# Side-chain requirements of a minibinder for a Lachnospiraceae helix-turn-helix protein

The target was a DNA-binding helix-turn-helix protein from Lachnospiraceae, and the sequence used may represent a single domain of it.

Target sequence: MEYPVLDAKATGARIKEIRKAYHIKVEEIARFMGFESDQAVYKWQRGDSLPTVDNLYALSRLFGTSVDDILRGSREKDESSSLPVYRDFYETKLAG

The starting design was a helical minibinder of 92 residues: GMLSRVAKEFKKRKKAGMILLTQTRVRISAGVKSKKDLIEALKEVREIHKNDPEVVKLADKLLKLAEKIKESEVKEFAKELEELREEVLKAQ

Predicted complex (target, then binder):
Amino acid sequence: MEYPVLDAKATGARIKEIRKAYHIKVEEIARFMGFESDQAVYKWQRGDSLPTVDNLYALSRLFGTSVDDILRGSREKDESSSLPVYRDFYETKLAG
Amino acid sequence: GMLSRVAKEFKKRKKAGMILLTQTRVRISAGVKSKKDLIEALKEVREIHKNDPEVVKLADKLLKLAEKIKESEVKEFAKELEELREEVLKAQ
Repeated sequence: MEYPVLDAKATGARIKEIRKAYHIKVEEIARFMGFESDQAVYKWQRGDSLPTVDNLYALSRLFGTSVDDILRGSREKDESSSLPVYRDFYETKLAG
Repeated sequence: GMLSRVAKEFKKRKKAGMILLTQTRVRISAGVKSKKDLIEALKEVREIHKNDPEVVKLADKLLKLAEKIKESEVKEFAKELEELREEVLKAQ
């Protein structure tokens, strides 16, 4: 298949990576989303489902990242393991 | 504490409160050393979210309080920010 697709497992791993780097508990994300349990967030992290577009937007606001920083495509596996340095990201945005 | 007067406003704007308090915590999590560092962290989050009037409103309230504290109160203020974050989380 030539069409690029999202990699649910890599995207879930990325969500877990950012959450852990920022010391955010799964429960906190679930409460922020308004979920009654944290099962949906665990499903995302395992790659069993992708967040909806609205979920991704809310995650990007909570994490202070772009949606693209959260999503991983099938063509991006080799470079998905590093978390951007938080100050470099915000300094680029603020300095403009 | 120092933040008790704003707690009601944060519970009214729970999502904006979580955004502001979480991103401020990330910026000061290595240990806030000065009043200037605390104020810069709040200003950075405010600037990133400048098009979100609820985040801006809450950030301005925190900045007003932060400007009034003494250097000796900086670590207590940071601790109270985390306590406020926990209160907002529980109210969701």

The site comprised three stretches of the target. The first ran from Y22 to M33 and included a loop at H23 and I24, the charged E28 and R31, and the aromatic F32. The second was the helical segment from S60 to F63, followed by G64 in a loop. The third, near the C-terminus, contributed the aromatic Y86, F89 and Y90. The starting binder laid helix 2 across this surface, while helix 3 and the loop after it met target R61, and helix 5 met target E28 and R31.

All structures and binding effects described here came from computation, and none was measured. Each variant was built from, and compared with, the best design up to that point, called the reference.

## Helix 5 and the loop after helix 2

The substitution L89->F, in binder helix 5, strengthened the modelled interaction. Leucine had packed against target E28 and R31, and phenylalanine kept that packing while extending it to E27. Binder K15 also gained a hydrogen bond to the backbone of target R31. Although these target residues are charged, their side chains have nonpolar stems, which a broad ring may have covered better than leucine did. This variant became the reference.

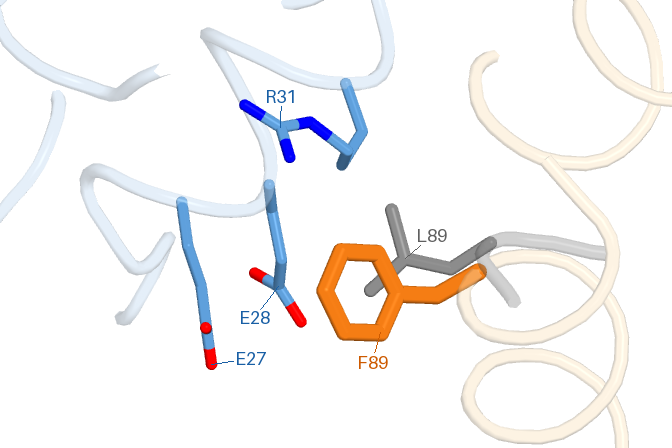
L89->F beside target E27, E28 and R31, with the old side chain in gray, the new one in orange and the target's residues in blue. Only one of the repeated predictions is pictured each time, with dashes for its possible hydrogen bonds; the discussion ignores those that don't recur across predictions.

With S29->R, in the loop after binder helix 2, the modelled interaction stayed about the same. Serine had made no consistent contact with the target, whereas the longer arginine packed against target H23. Contact made by a flexible side chain on a loop may have been worth too little to offset its lost mobility. The reference kept serine.

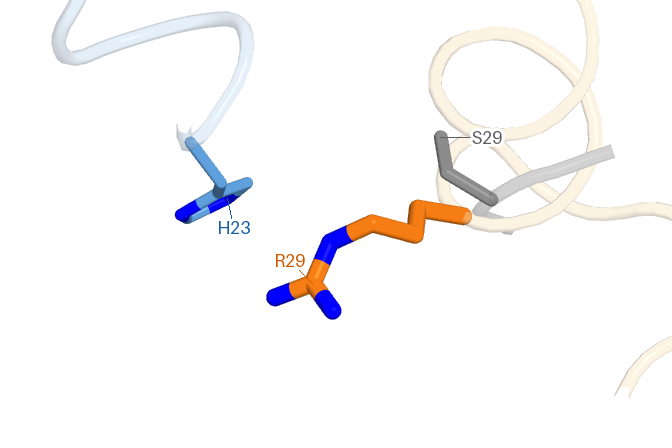
S29->R and target H23.

R85->A, in binder helix 5, left the modelled interaction far weaker. Arginine had formed a salt bridge with target E28, and the alanine variant could no longer be placed on the target with confidence. Alanine has neither the charge nor the reach to pair with a glutamate, so the result suggested that this ion pair helped fix the binder in position. Arginine was retained.

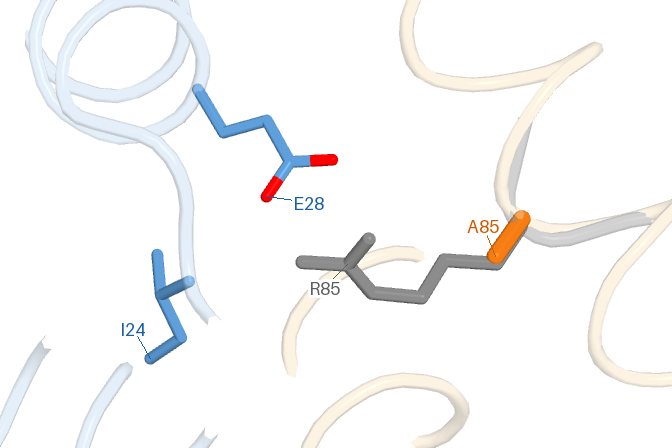
R85->A near target I24 and E28, with the variant superposed on the pose of the earlier design.

## Helix 3 at target R61, and the loop at position 29

H49->Y, in binder helix 3, made the modelled interaction stronger. Histidine had hydrogen-bonded to target R61 and packed against it. Tyrosine preserved the packing and formed hydrogen bonds to the backbone of target R61 and G64. Its greater length probably brought a hydroxyl within reach of main-chain groups, which tend to be exposed where a helix ends. The binder's pose also shifted, so part of the gain may have arisen elsewhere in the interface. Y49 joined F89 in the binder carried forward.

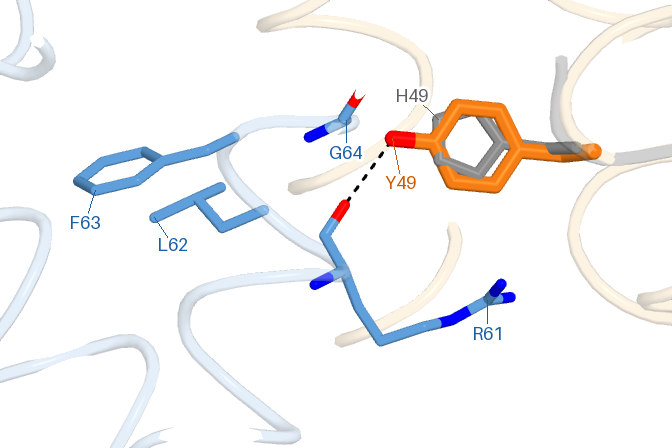
H49->Y with target R61, L62, F63 and G64.

A return to the binder loop with S29->V produced no appreciable change in the modelled interaction. In the shifted pose serine only grazed target L94, and valine made similarly marginal contact with Y90, K93 and L94. Neither a long cation nor a small hydrophobic group had improved on serine, which suggested a tolerant, peripheral position. Valine was not adopted.

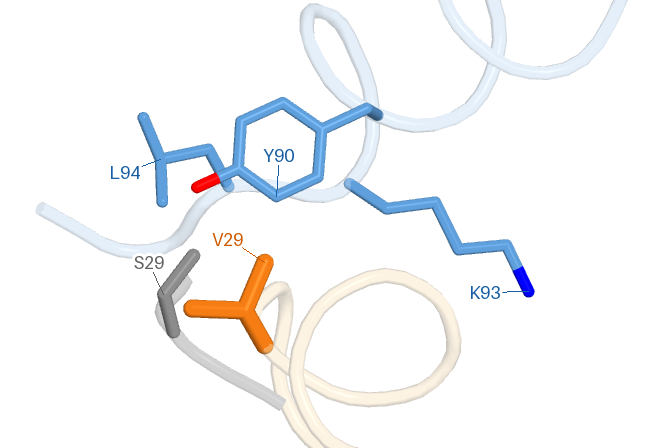
S29->V with target Y90, K93 and L94.

## The polar residues of helix 2

When Q23->F was introduced into binder helix 2, the modelled interaction became much weaker. In the reference, glutamine hydrogen-bonded to the backbone of target L62 and F63. With phenylalanine, the prediction did not settle on a reliable binding arrangement. A phenyl ring cannot replace the hydrogen bonds of an amide, and its bulk may also have crowded the end of the target helix. Although leucine and phenylalanine suggest a hydrophobic patch, the binder was engaging their polar backbone here. Glutamine stayed.

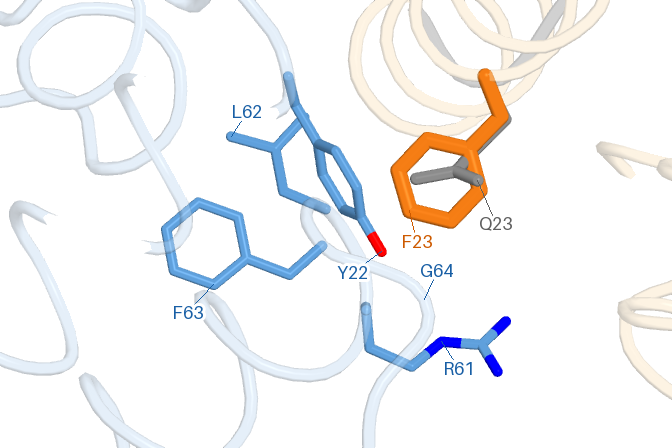
R61, L62, F63, G64 and Y22 of the target around Q23->F, with the variant overlaid on the earlier design's pose.

R25->H, on the same helix, sharply weakened the modelled interaction. Arginine had donated a hydrogen bond to the backbone of target H23, but histidine was left only brushing Y22 and H23. Histidine can also donate hydrogen bonds, yet it is shorter and usually uncharged, and it apparently could not span the distance to the target loop. The reference kept arginine.

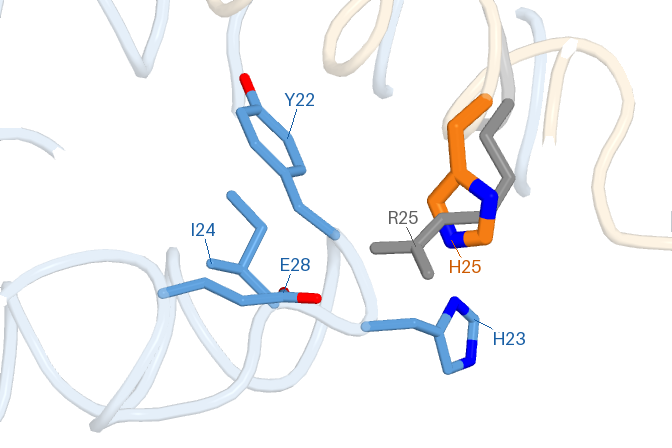
R25->H with target Y22, H23, I24 and E28.

## Helix 3 at target G64

The variant carrying I48->K in binder helix 3 had a stronger modelled interaction. Isoleucine had not engaged the target in any sustained way. Lysine packed against target G64 and hydrogen-bonded to its backbone, while the neighbouring binder Y49 lost its own bond to that residue. Glycine leaves its main chain accessible, and a flexible side chain ending in an amino group is well suited to reaching a carbonyl. The added packing and the charged donor presumably outweighed the lost tyrosine bond. The reference now contained L89->F + H49->Y + I48->K.

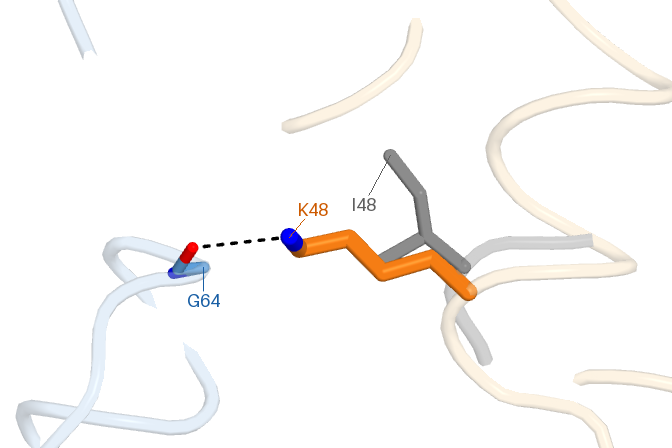
I48->K and target G64.

## The ends of helix 2

R27->S, late in binder helix 2, left the modelled interaction essentially unchanged. Arginine had packed against target F89, whereas serine had no lasting contact, and the pose shifted. Either the packing had contributed little or the rearrangement compensated for it, and this variant could not distinguish the two. The substitution was not kept.

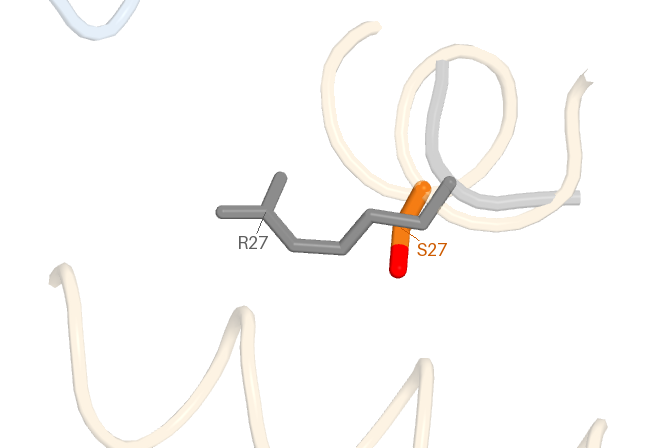
R27->S with the old binder superposed on the new pose, where no target residue lies close enough to be drawn.

Earlier in the same helix, K15->M made little difference to the modelled interaction. Lysine had both packed against target F32 and hydrogen-bonded to its backbone. Methionine retained only the packing, while the backbone of binder K90 gained a hydrogen bond to target R31. The nonpolar chain common to lysine and methionine may have been what mattered against the ring, although the new bond could have masked a loss. Lysine remained in the reference.

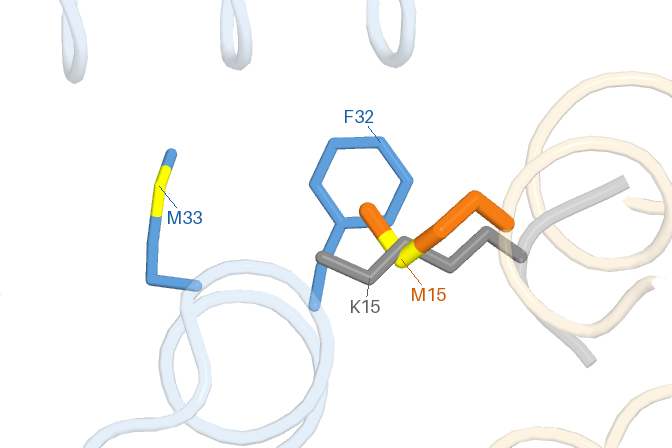
K15->M with target F32 and M33.

The modelled interaction also held level after I28->V, at the end of binder helix 2. Neither residue maintained contact with the target, so shortening a branched hydrophobic side chain by one carbon had no evident bearing on the interface. Isoleucine was left in place.

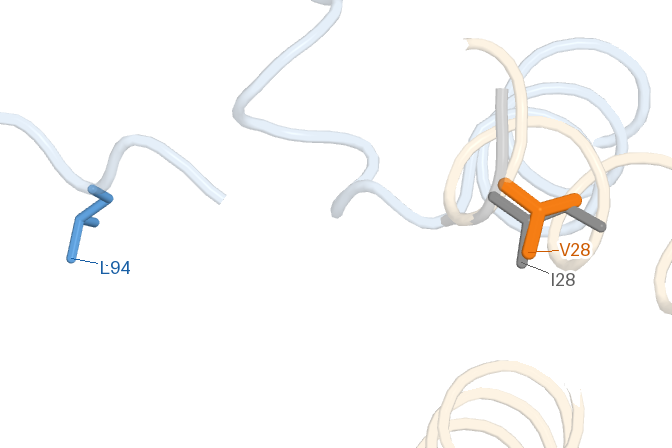
I28->V and target L94.

## Helix 3 and the following loop

For D52->F, in the loop after binder helix 3, the modelled interaction was comparable to that of the reference. Aspartate had formed a salt bridge with target R61, and phenylalanine packed against the same residue instead. Arginine can pair with a carboxylate or lie against an aromatic ring, so one contact may have replaced another of similar value. It was also possible that neither contributed much. Aspartate was retained.

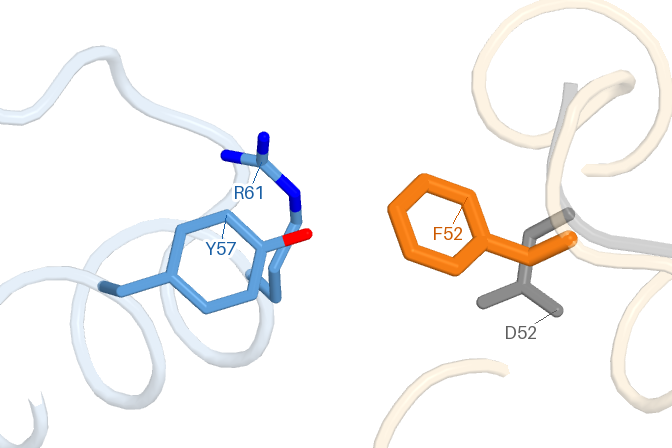
D52->F with target Y57 and R61.

E44->Y, in binder helix 3, neither strengthened nor weakened the modelled interaction noticeably. Glutamate had been at the very edge of contact with target F89. The pose shifted in the variant, and tyrosine found no stable partner, so placing an aromatic residue near the target's ring did not produce stacking. The reference was unchanged.

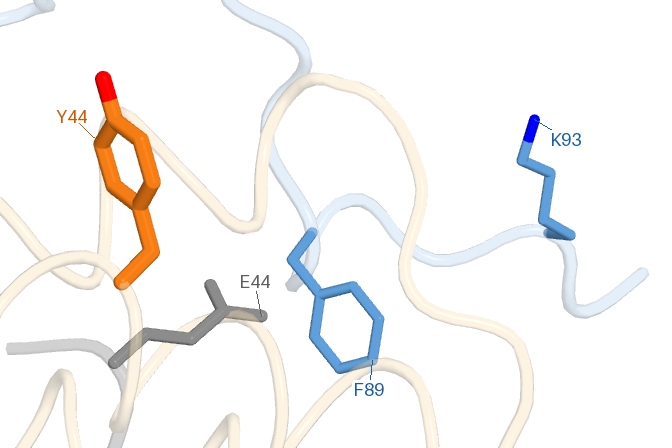
E44->Y with target F89 and K93.

Reversing the charge at that position with E44->R again gave a modelled interaction of about the same strength. In place of glutamate's glancing contact with target F89, arginine hydrogen-bonded to target T92 and packed against it. Acidic, aromatic and basic residues had thus performed alike, suggesting that contacts from this position to the target's C-terminal region counted for little. Glutamate stayed.

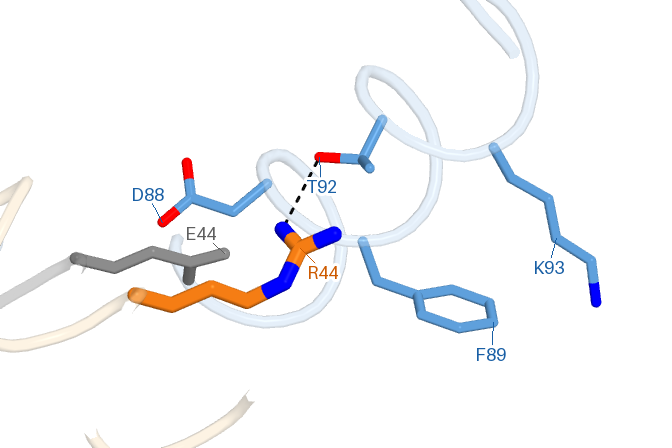
E44->R with target D88, F89, T92 and K93.

## Helices 5 and 2 around target E28 and F32

F89->R, in binder helix 5, weakened the modelled interaction. Phenylalanine had packed against target E28 in the reference. Arginine did so too and added a salt bridge with target E27, but binder E86 now lay close to the like-charged target E28. That repulsion, along with the loss of a rigid nonpolar surface, may have cost more than the new ion pair returned. Phenylalanine, which had outperformed both leucine and arginine, was kept.

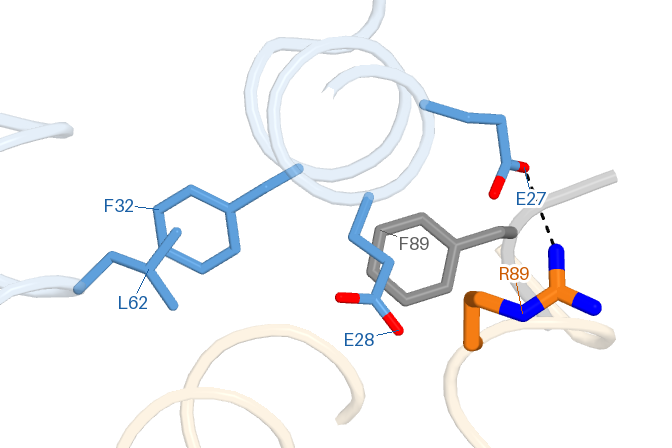
F89->R with target E27, E28, F32 and L62.

With I19->V, in binder helix 2, the modelled interaction was much as before. Isoleucine had packed against target F32 and R61, and the smaller valine reached only F32. Contact with the aromatic ring therefore appeared to be the more relevant of the two, although no variant removed it. Isoleucine was retained.

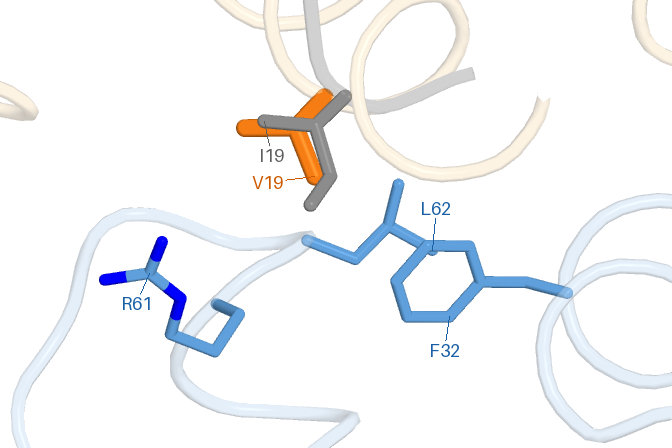
I19->V with target F32, R61 and L62.

## The resulting complex

The best design overall carried L89->F + H49->Y + I48->K. Its modelled interaction was far stronger than that of the starting design, and its interface was predicted with confidence.

Final sequence: GMLSRVAKEFKKRKKAGMILLTQTRVRISAGVKSKKDLIEALKEVREKYKNDPEVVKLADKLLKLAEKIKESEVKEFAKELEELREEVFKAQ

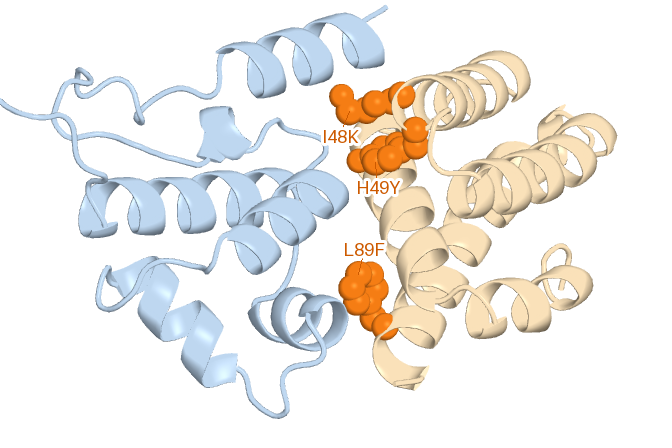
The whole final complex, with the target in pale blue, the binder in pale orange and the side chains that differ from the start as orange spheres.

## What the target favors in a binder

The predictions favored polar anchors long enough to reach their partners: binder Q23 to the backbone of target L62 and F63, R25 to the backbone of Y22 and H23, and R85 to the carboxylate of E28. They also favored a long donor at binder position 48 for target G64, tyrosine at 49 for target R61, and a nonpolar ring at 89 against target E28.

Helix 2 supplied further packing, with binder K15, M18 and I19 on target F32, T22 on I24 and L62, and V26 on Y22 and Y86. Positions 18, 22 and 26 were never varied, so their importance was inferred from structure alone. Binder positions 15, 19, 27, 28, 29, 44 and 52 tolerated the substitutions tried, without a predicted gain.

The changes to avoid, according to the predictions, were shortening R25 or R85, replacing the amide of Q23 with a nonpolar ring, and trading the binder's F89 for arginine, even though that created a salt bridge.